User: The target is the bacterial putative N-acetyltransferase YsnE.

Target sequence: MLHYLRTTSSHSDFVALVRLLDADLKLRDGDDHAFYNQFNSIANIRHALLAYQGDTPVGCGALKAYDEQTLELKRMYVRPEYRRQGIARGLLSELERWAQELGYRQLILETGQAQPEAIALYRHSGWQLIPNYGQYAGVTNSVCMQKLLQP

Starting minibinder: MEELTDEEKRERLEELAEEIKEEAEDIENYVIVPAIVYNKEGKLIGELDLYVEPPEDIDDQVEAYYELANKYNDKLEENDLLPIDPEDQAGIFR

The two are predicted to dock like this:
Amino acid sequence: MLHYLRTTSSHSDFVALVRLLDADLKLRDGDDHAFYNQFNSIANIRHALLAYQGDTPVGCGALKAYDEQTLELKRMYVRPEYRRQGIARGLLSELERWAQELGYRQLILETGQAQPEAIALYRHSGWQLIPNYGQYAGVTNSVCMQKLLQP
Amino acid sequence: MEELTDEEKRERLEELAEEIKEEAEDIENYVIVPAIVYNKEGKLIGELDLYVEPPEDIDDQVEAYYELANKYNDKLEENDLLPIDPEDQAGIFR
Repeated sequence: MLHYLRTTSSHSDFVALVRLLDADLKLRDGDDHAFYNQFNSIANIRHALLAYQGDTPVGCGALKAYDEQTLELKRMYVRPEYRRQGIARGLLSELERWAQELGYRQLILETGQAQPEAIALYRHSGWQLIPNYGQYAGVTNSVCMQKLLQP
Repeated sequence: MEELTDEEKRERLEELAEEIKEEAEDIENYVIVPAIVYNKEGKLIGELDLYVEPPEDIDDQVEAYYELANKYNDKLEENDLLPIDPEDQAGIFR
């Protein structure tokens, strides 16, 4: 049975999943890894989400403060053995619900142009393209997206 | 006797991967998008690299990815492998 745990970035299962994610991103980002990795620290993330199948951690995600009305979606990962089961969509939905409960008005994220499968997920989850924000301004390989939350 | 073992499915997947690589030899610019491939029981068998030309529009890139996944799905199904589902392949997010 799939279930979620709301926690922080200090949880050992979250740290372990992020290590798997970082290994895969290093392969996927290639020469750009050093640039993107500097923005992907999990230090001081207070809102981390774990997905479990039974006692097995199968996926994760996190919310990082951006401003008083906005959280940034970070660190989403689903283990390859457990894809095709809607876990990524479930993580996304639970993170959106958590952000709404915390009183935020919107979520933003950055993803890579080279990740059409991630872009497709976000598009089908109601996310819209926005101009690149913050450290991603002027970064041509970055795609930034937003989802407005219902009060 | 005609059912493929998981090892035989892996071998067929490797053969398909080589065919895809040969078909992509003429593409000057591409992004490699890995797709996870499963057997009919949902067990991970391996990966298949898709060579996606980077169009100018993000929505066109997503469509190109869908077209490539669908192009190879008949061969996956011929080898008792689940087709690539582009809407549920995402598991690595920056």

Model: All structures and binding outcomes here are computed predictions, not measurements.

User: What happens when binder Ile92 goes to Thr?

Model: This loop isoleucine rests on target Asp24, Leu25 and Tyr77, its backbone hydrogen-bonding to Gln115. The mutant scores above the start and becomes the template. Threonine gives up Tyr77 and Gln115 but hydrogen-bonds to target Asp24 and Arg83, so its hydroxyl probably suits these charged neighbours.

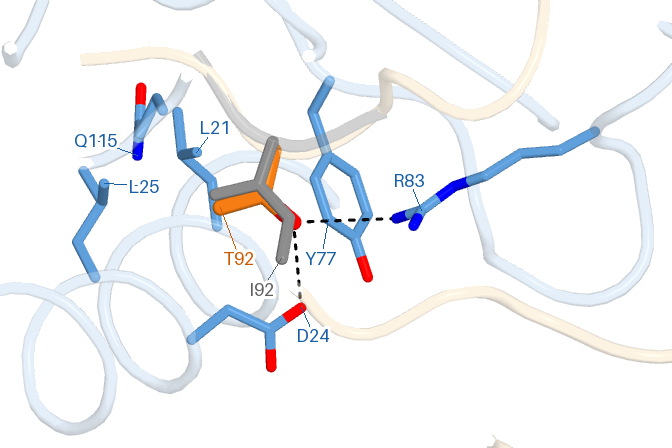
Ile92 to Thr, old side chain gray and new orange, with target residues including Asp24 and Arg83 in blue. Each close-up shows one of several predicted models, with close polar atoms joined by dashes; the text goes by what most predictions agree on, which may be fewer bonds.

User: What about Leu82 to Phe, Asp88 to Pro, Thr92 to Phe and Arg94 to Val?

Model: Leu82 and Asp88 touch target Arg84, Thr92 bonds to Asp24, and the terminal Arg94 forms salt bridges with target Asp29 and Glu110. The design scores far below the template. No reliable complex emerges; lost charge pairing may contribute.

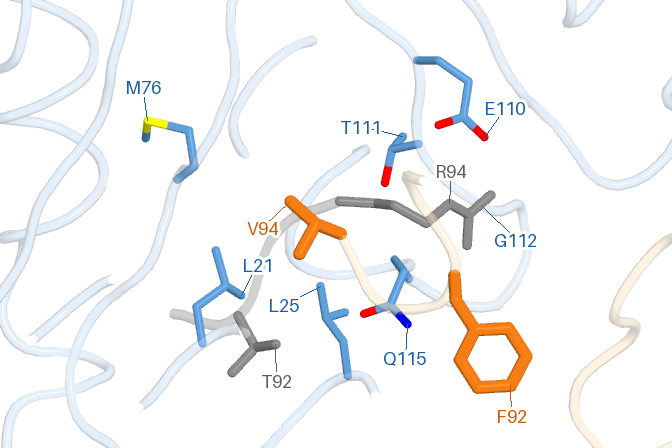
Arg94 to Val and Thr92 to Phe, with target Leu25 and Glu110.

User: And Asp59 to Ala, Asp85 to Trp, Gly91 to Lys and Phe93 to Ile?

Model: Asp59 pairs with target Arg123, Asp85 grazes Arg84, and Gly91 bonds to Val78's backbone. Phe93 nestles among target Met76, Ala88, Ala118, Leu121 and Tyr122. By the model, binding becomes far less likely. The binder's placement is uncertain, though isoleucine may fill that hydrophobic pocket poorly.

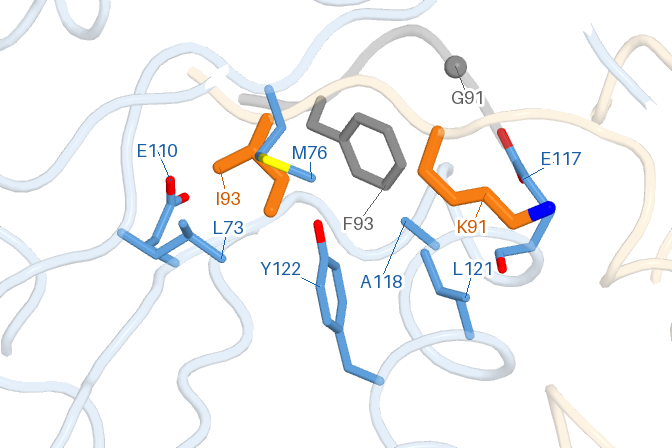
Phe93 to Ile and Gly91 to Lys, with target Met76 and Tyr122.

User: Val62 to Ile, Tyr66 to Phe, Pro83 to Ser and Arg94 to Leu?

Model: Helical Val62 and Tyr66 meet target Ala120, Pro83's backbone bonds to Arg84, and Arg94 holds its salt bridges. This step scores far below the template. No dependable arrangement is predicted, perhaps partly because leucine cannot pair with the target's acids.

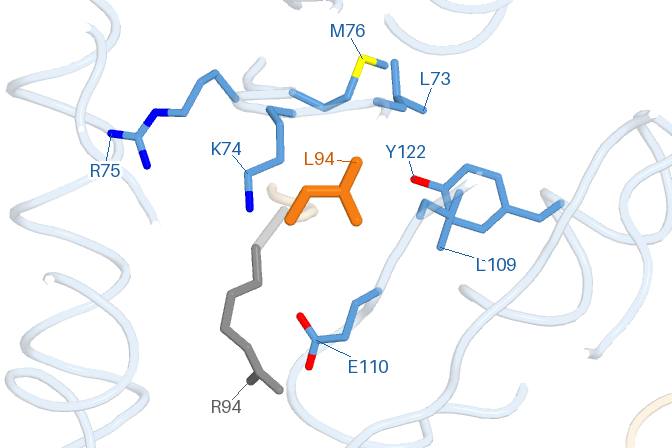
Arg94 to Leu, with target Met76 and Glu110.

User: How about Val31 to Ile, Ile58 to Val, Gln61 to Lys and Ala69 to Ile?

Model: Val31, on a strand, touches target Ala114. In the binder's second helix, Ile58 meets target Ile119 and Val143, Gln61 bonds to Gln113's backbone, and Ala69 has no lasting contact. The modelled interface improves, making this the template. Val58 touches target Leu129 and Val143, while Lys61 bonds to Gln113 and lies against Pro116. Lysine's long, polar-tipped chain may help, but no mutation is isolated.

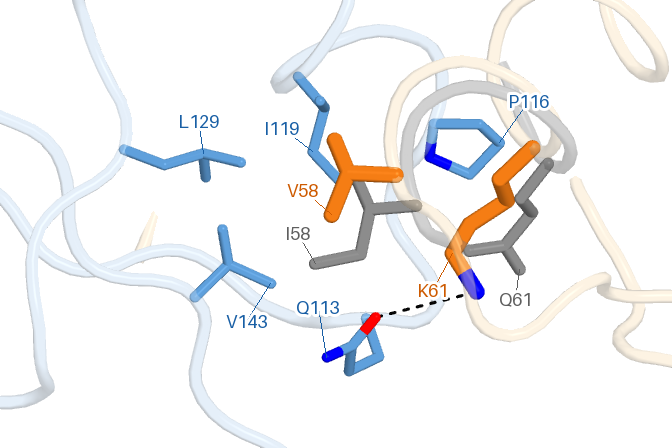
Ile58 to Val and Gln61 to Lys, with target Gln113, Pro116 and Leu129.

User: Ile32 to Glu, Leu44 to Asp, Leu82 to Val and Gly91 to Asn?

Model: Ile32 and Leu82 brush target Arg28 and Arg84 respectively, Leu44 covers Pro80 and Glu81, and Gly91 bonds to Val78. The modelled interface deteriorates sharply. Asn91 keeps that bond, but Asp44 disengages, and binder Ile36 and Tyr38 lose their interactions with target Pro80. An acid near target Glu81 may be repelled.

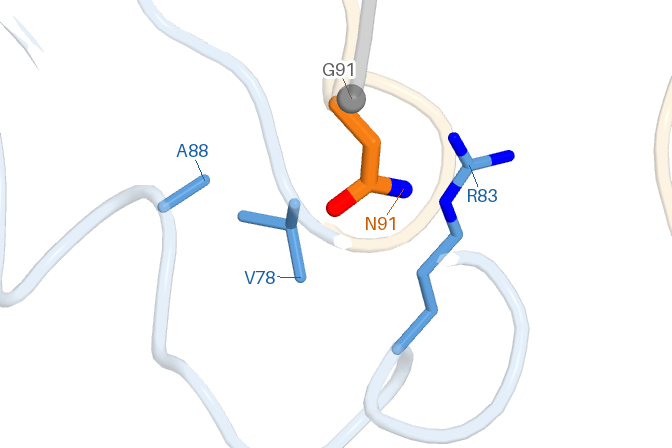
Gly91 to Asn, with target Val78, Arg83 and Ala88.

User: What follows from Leu44 to Met, Asp59 to Glu, Asp88 to Tyr and Arg94 to Asn?

Model: Leu44 touches target Pro80, Asp59 pairs with Arg123, Asp88 bonds to Gly86's backbone, and Arg94 bridges Asp29 and Glu110. The result is much less likely to bind, by the model. Met44 and Glu59 preserve their contacts, but Tyr88 loses its hydrogen bond and Asn94 trades salt bridges for backbone bonds, the likelier costs.

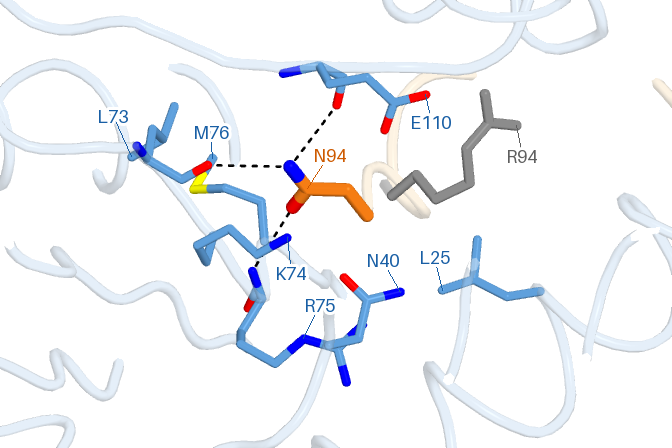
Arg94 to Asn, with target Leu73, Arg75 and Glu110.

User: Ile36 to Val and Pro54 to Ala?

Model: Ile36, on the strand, leans on target Pro80; loop residue Pro54 has no regular partner. The pair scores above the template and is carried forward. Val36 only skims Pro80 and Arg83, while binder Val33, Val62 and Tyr65 gain contacts with target Glu117, Arg123 and Ala120 respectively. The binder may settle better against that helix.

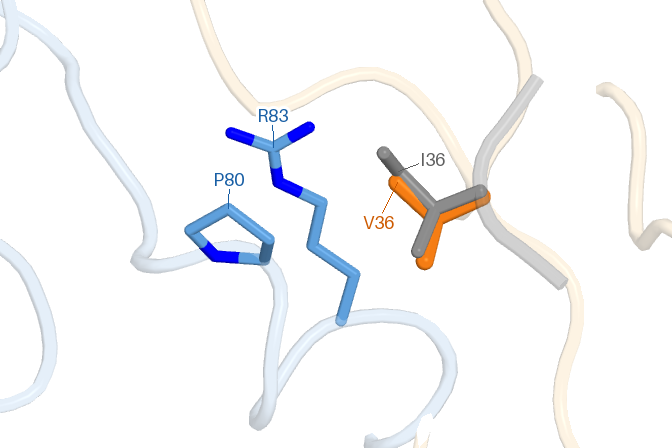
Ile36 to Val, with target Pro80 and Arg83.

User: And Val62 to Thr with Ala90 to Ser?

Model: Val62 sits against target Pro116, Ile119, Ala120 and Arg123; Ala90 touches Glu117. The modelled interface deteriorates. Ser90 keeps its contact, but Thr62 hardly reaches the target, and binder Val58 loses Val143. A hydroxyl probably suits this largely nonpolar patch less than a methyl.

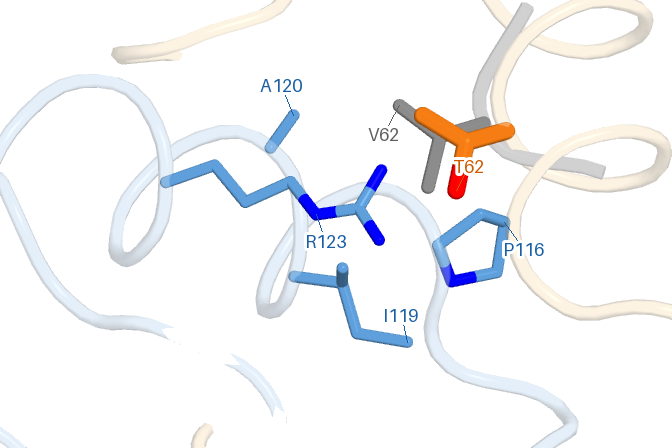
Val62 to Thr, with target Pro116, Ile119, Ala120 and Arg123.

User: Asp88 to Glu and Gly91 to Ala?

Model: Asp88 hydrogen-bonds to the target backbone at Arg84, Gln85 and Gly86, and Gly91 at Val78. This step scores below the template. Glu88 gains a salt bridge with target Arg89 but loses the Arg84 and Gln85 bonds. Ala91 keeps its bond and adds packing, while binder Thr92 loses its bond to Asp24. The extra bulk may displace the loop.

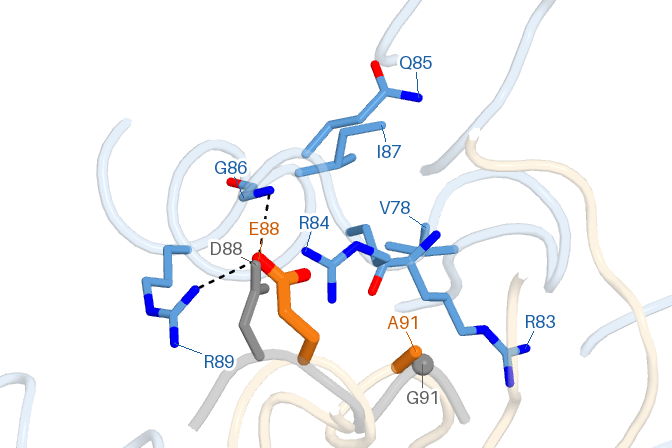
Asp88 to Glu and Gly91 to Ala, with target Val78, Arg84 and Arg89.

User: What does Ile32 to Glu do alone?

Model: Ile32 makes only glancing contact with target Arg28. The mutant scores about level with the template, which stays. Glu32 is equally peripheral, although binder Lys61 loses a bond to Gln113. This suggests the earlier drop involving Glu32 came mainly from its companion mutations.

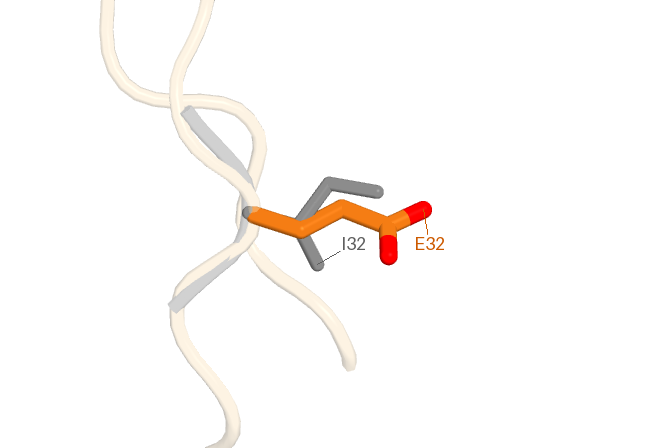
Ile32 to Glu, with no target residue close enough to draw.

User: And Gln89 to Glu?

Model: This loop glutamine lightly touches target Arg83 and Glu117. The mutant is far inferior by the score. Glu89 forms a salt bridge with target Arg84 and binder Val36 gains contacts, but binder Leu82 leaves Arg84 and Leu44 leaves Pro80. The new pairing may rearrange this region, though the contacts hardly explain so large a drop.

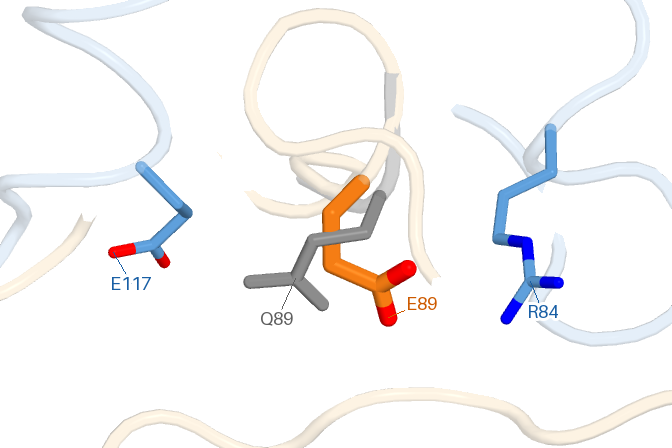
Gln89 to Glu, with target Arg84 and Glu117.

User: Val36 to Thr, Leu44 to Ile, Val62 to Ile and Phe93 to Arg?

Model: Val36 skims target Pro80, Leu44 rests on it, Val62 meets the helix around Ile119, and Phe93 fills the hydrophobic pocket. Predicted binding becomes much less likely. Arg93 keeps the backbone bond to target Met76 but loses Ala88 and Leu121, while Ile62 loses Pro116 and Arg123. Burying a charge may be part of the penalty.

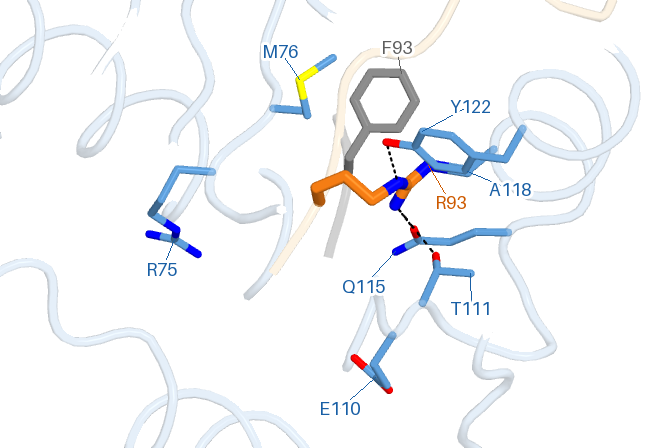
Phe93 to Arg, with target Met76, Ala118 and Tyr122.

User: How do Val33 to Tyr and Arg94 to Ser fare?

Model: Val33 touches target Pro116 and Glu117; Arg94, besides its salt bridges, lies against target Leu25 and Tyr36. The pair scores far below the template. The model finds no convincing placement. Serine lacks arginine's reach and charge, and tyrosine may crowd the target helix.

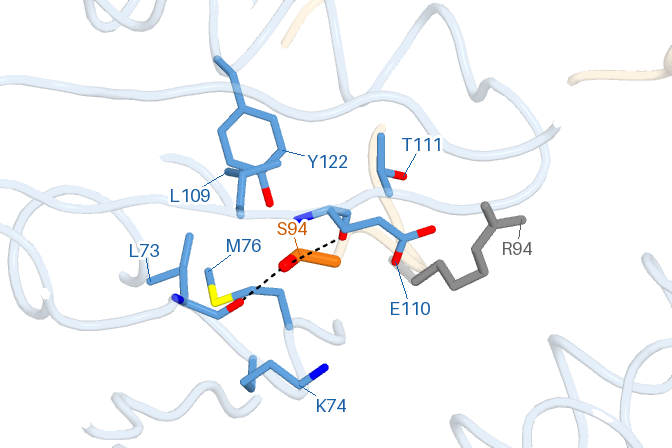
Arg94 to Ser, with target Glu110 and Thr111.

User: Pro34 to Asp, Asp88 to Asn, Gly91 to Ile and Arg94 to His?

Model: Pro34 meets target Arg28, Asp88 and Gly91 bond to the target backbone, and Arg94 pairs with Asp29 and Glu110. By the score, this design is far inferior. Its contacts cannot be trusted, but the shorter, mostly neutral histidine probably replaces arginine poorly.

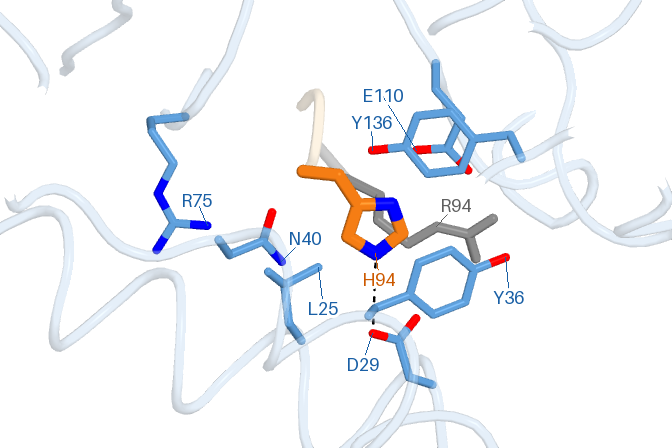
Arg94 to His, with target Asp29, Tyr36 and Glu110.

User: Lys61 to Tyr, Gly91 to Ala, Thr92 to Ile and Phe93 to Arg?

Model: The old residues hydrogen-bond to target Gln113, Val78, Asp24 and Met76 respectively. The modelled interface deteriorates, so the template stays. Tyr61 and Ala91 keep their partners, but Ile92 loses the Asp24 bond. Arg93 gains bonds to target Gln115 and Tyr122 while leaving Ala88 and Leu121. Those polar gains may not repay the lost hydrophobic fit.

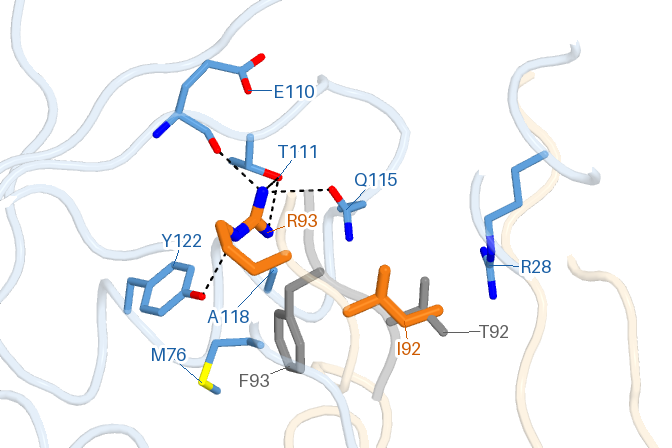
Phe93 to Arg and Thr92 to Ile, with target Met76, Gln115 and Tyr122.

User: Which design is best overall, and what does this target want?

Model: The best scores far above the start and has a confidently predicted interface. It carries Val31 to Ile, Ile36 to Val, Pro54 to Ala, Ile58 to Val, Gln61 to Lys, Ala69 to Ile and Ile92 to Thr.

Final sequence: MEELTDEEKRERLEELAEEIKEEAEDIENYIIVPAVVYNKEGKLIGELDLYVEAPEDVDDKVEAYYELINKYNDKLEENDLLPIDPEDQAGTFR

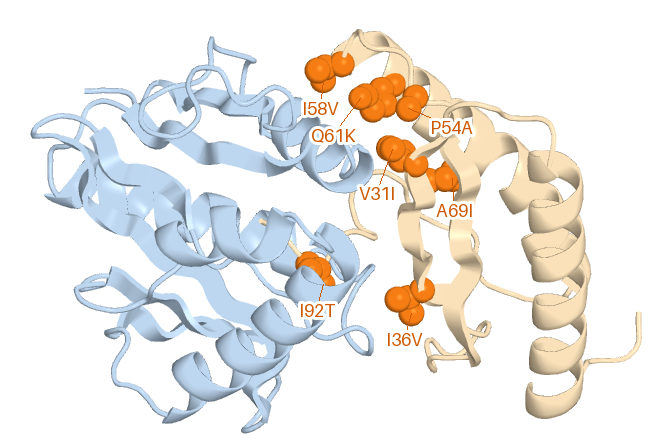
The final complex, target pale blue and binder pale orange, with changed side chains as orange spheres.

The predictions favor a closely fitted binder tail: Asp88 bonding to the target backbone, a small polar Thr92 beside target Asp24, aromatic Phe93 in the hydrophobic pocket, and long, positive Arg94 reaching target Asp29 and Glu110. They also favor nonpolar Val62 against the target's Ile119 and Ala120, and a hydrophobic residue at binder position 44 over target Pro80.

They disfavor glutamate at binder position 89, despite its added salt bridge. Every step replacing binder Asp88, Gly91, Phe93 or Arg94 also scores lower, so these are best kept, although none is changed alone and their individual contributions remain inferred.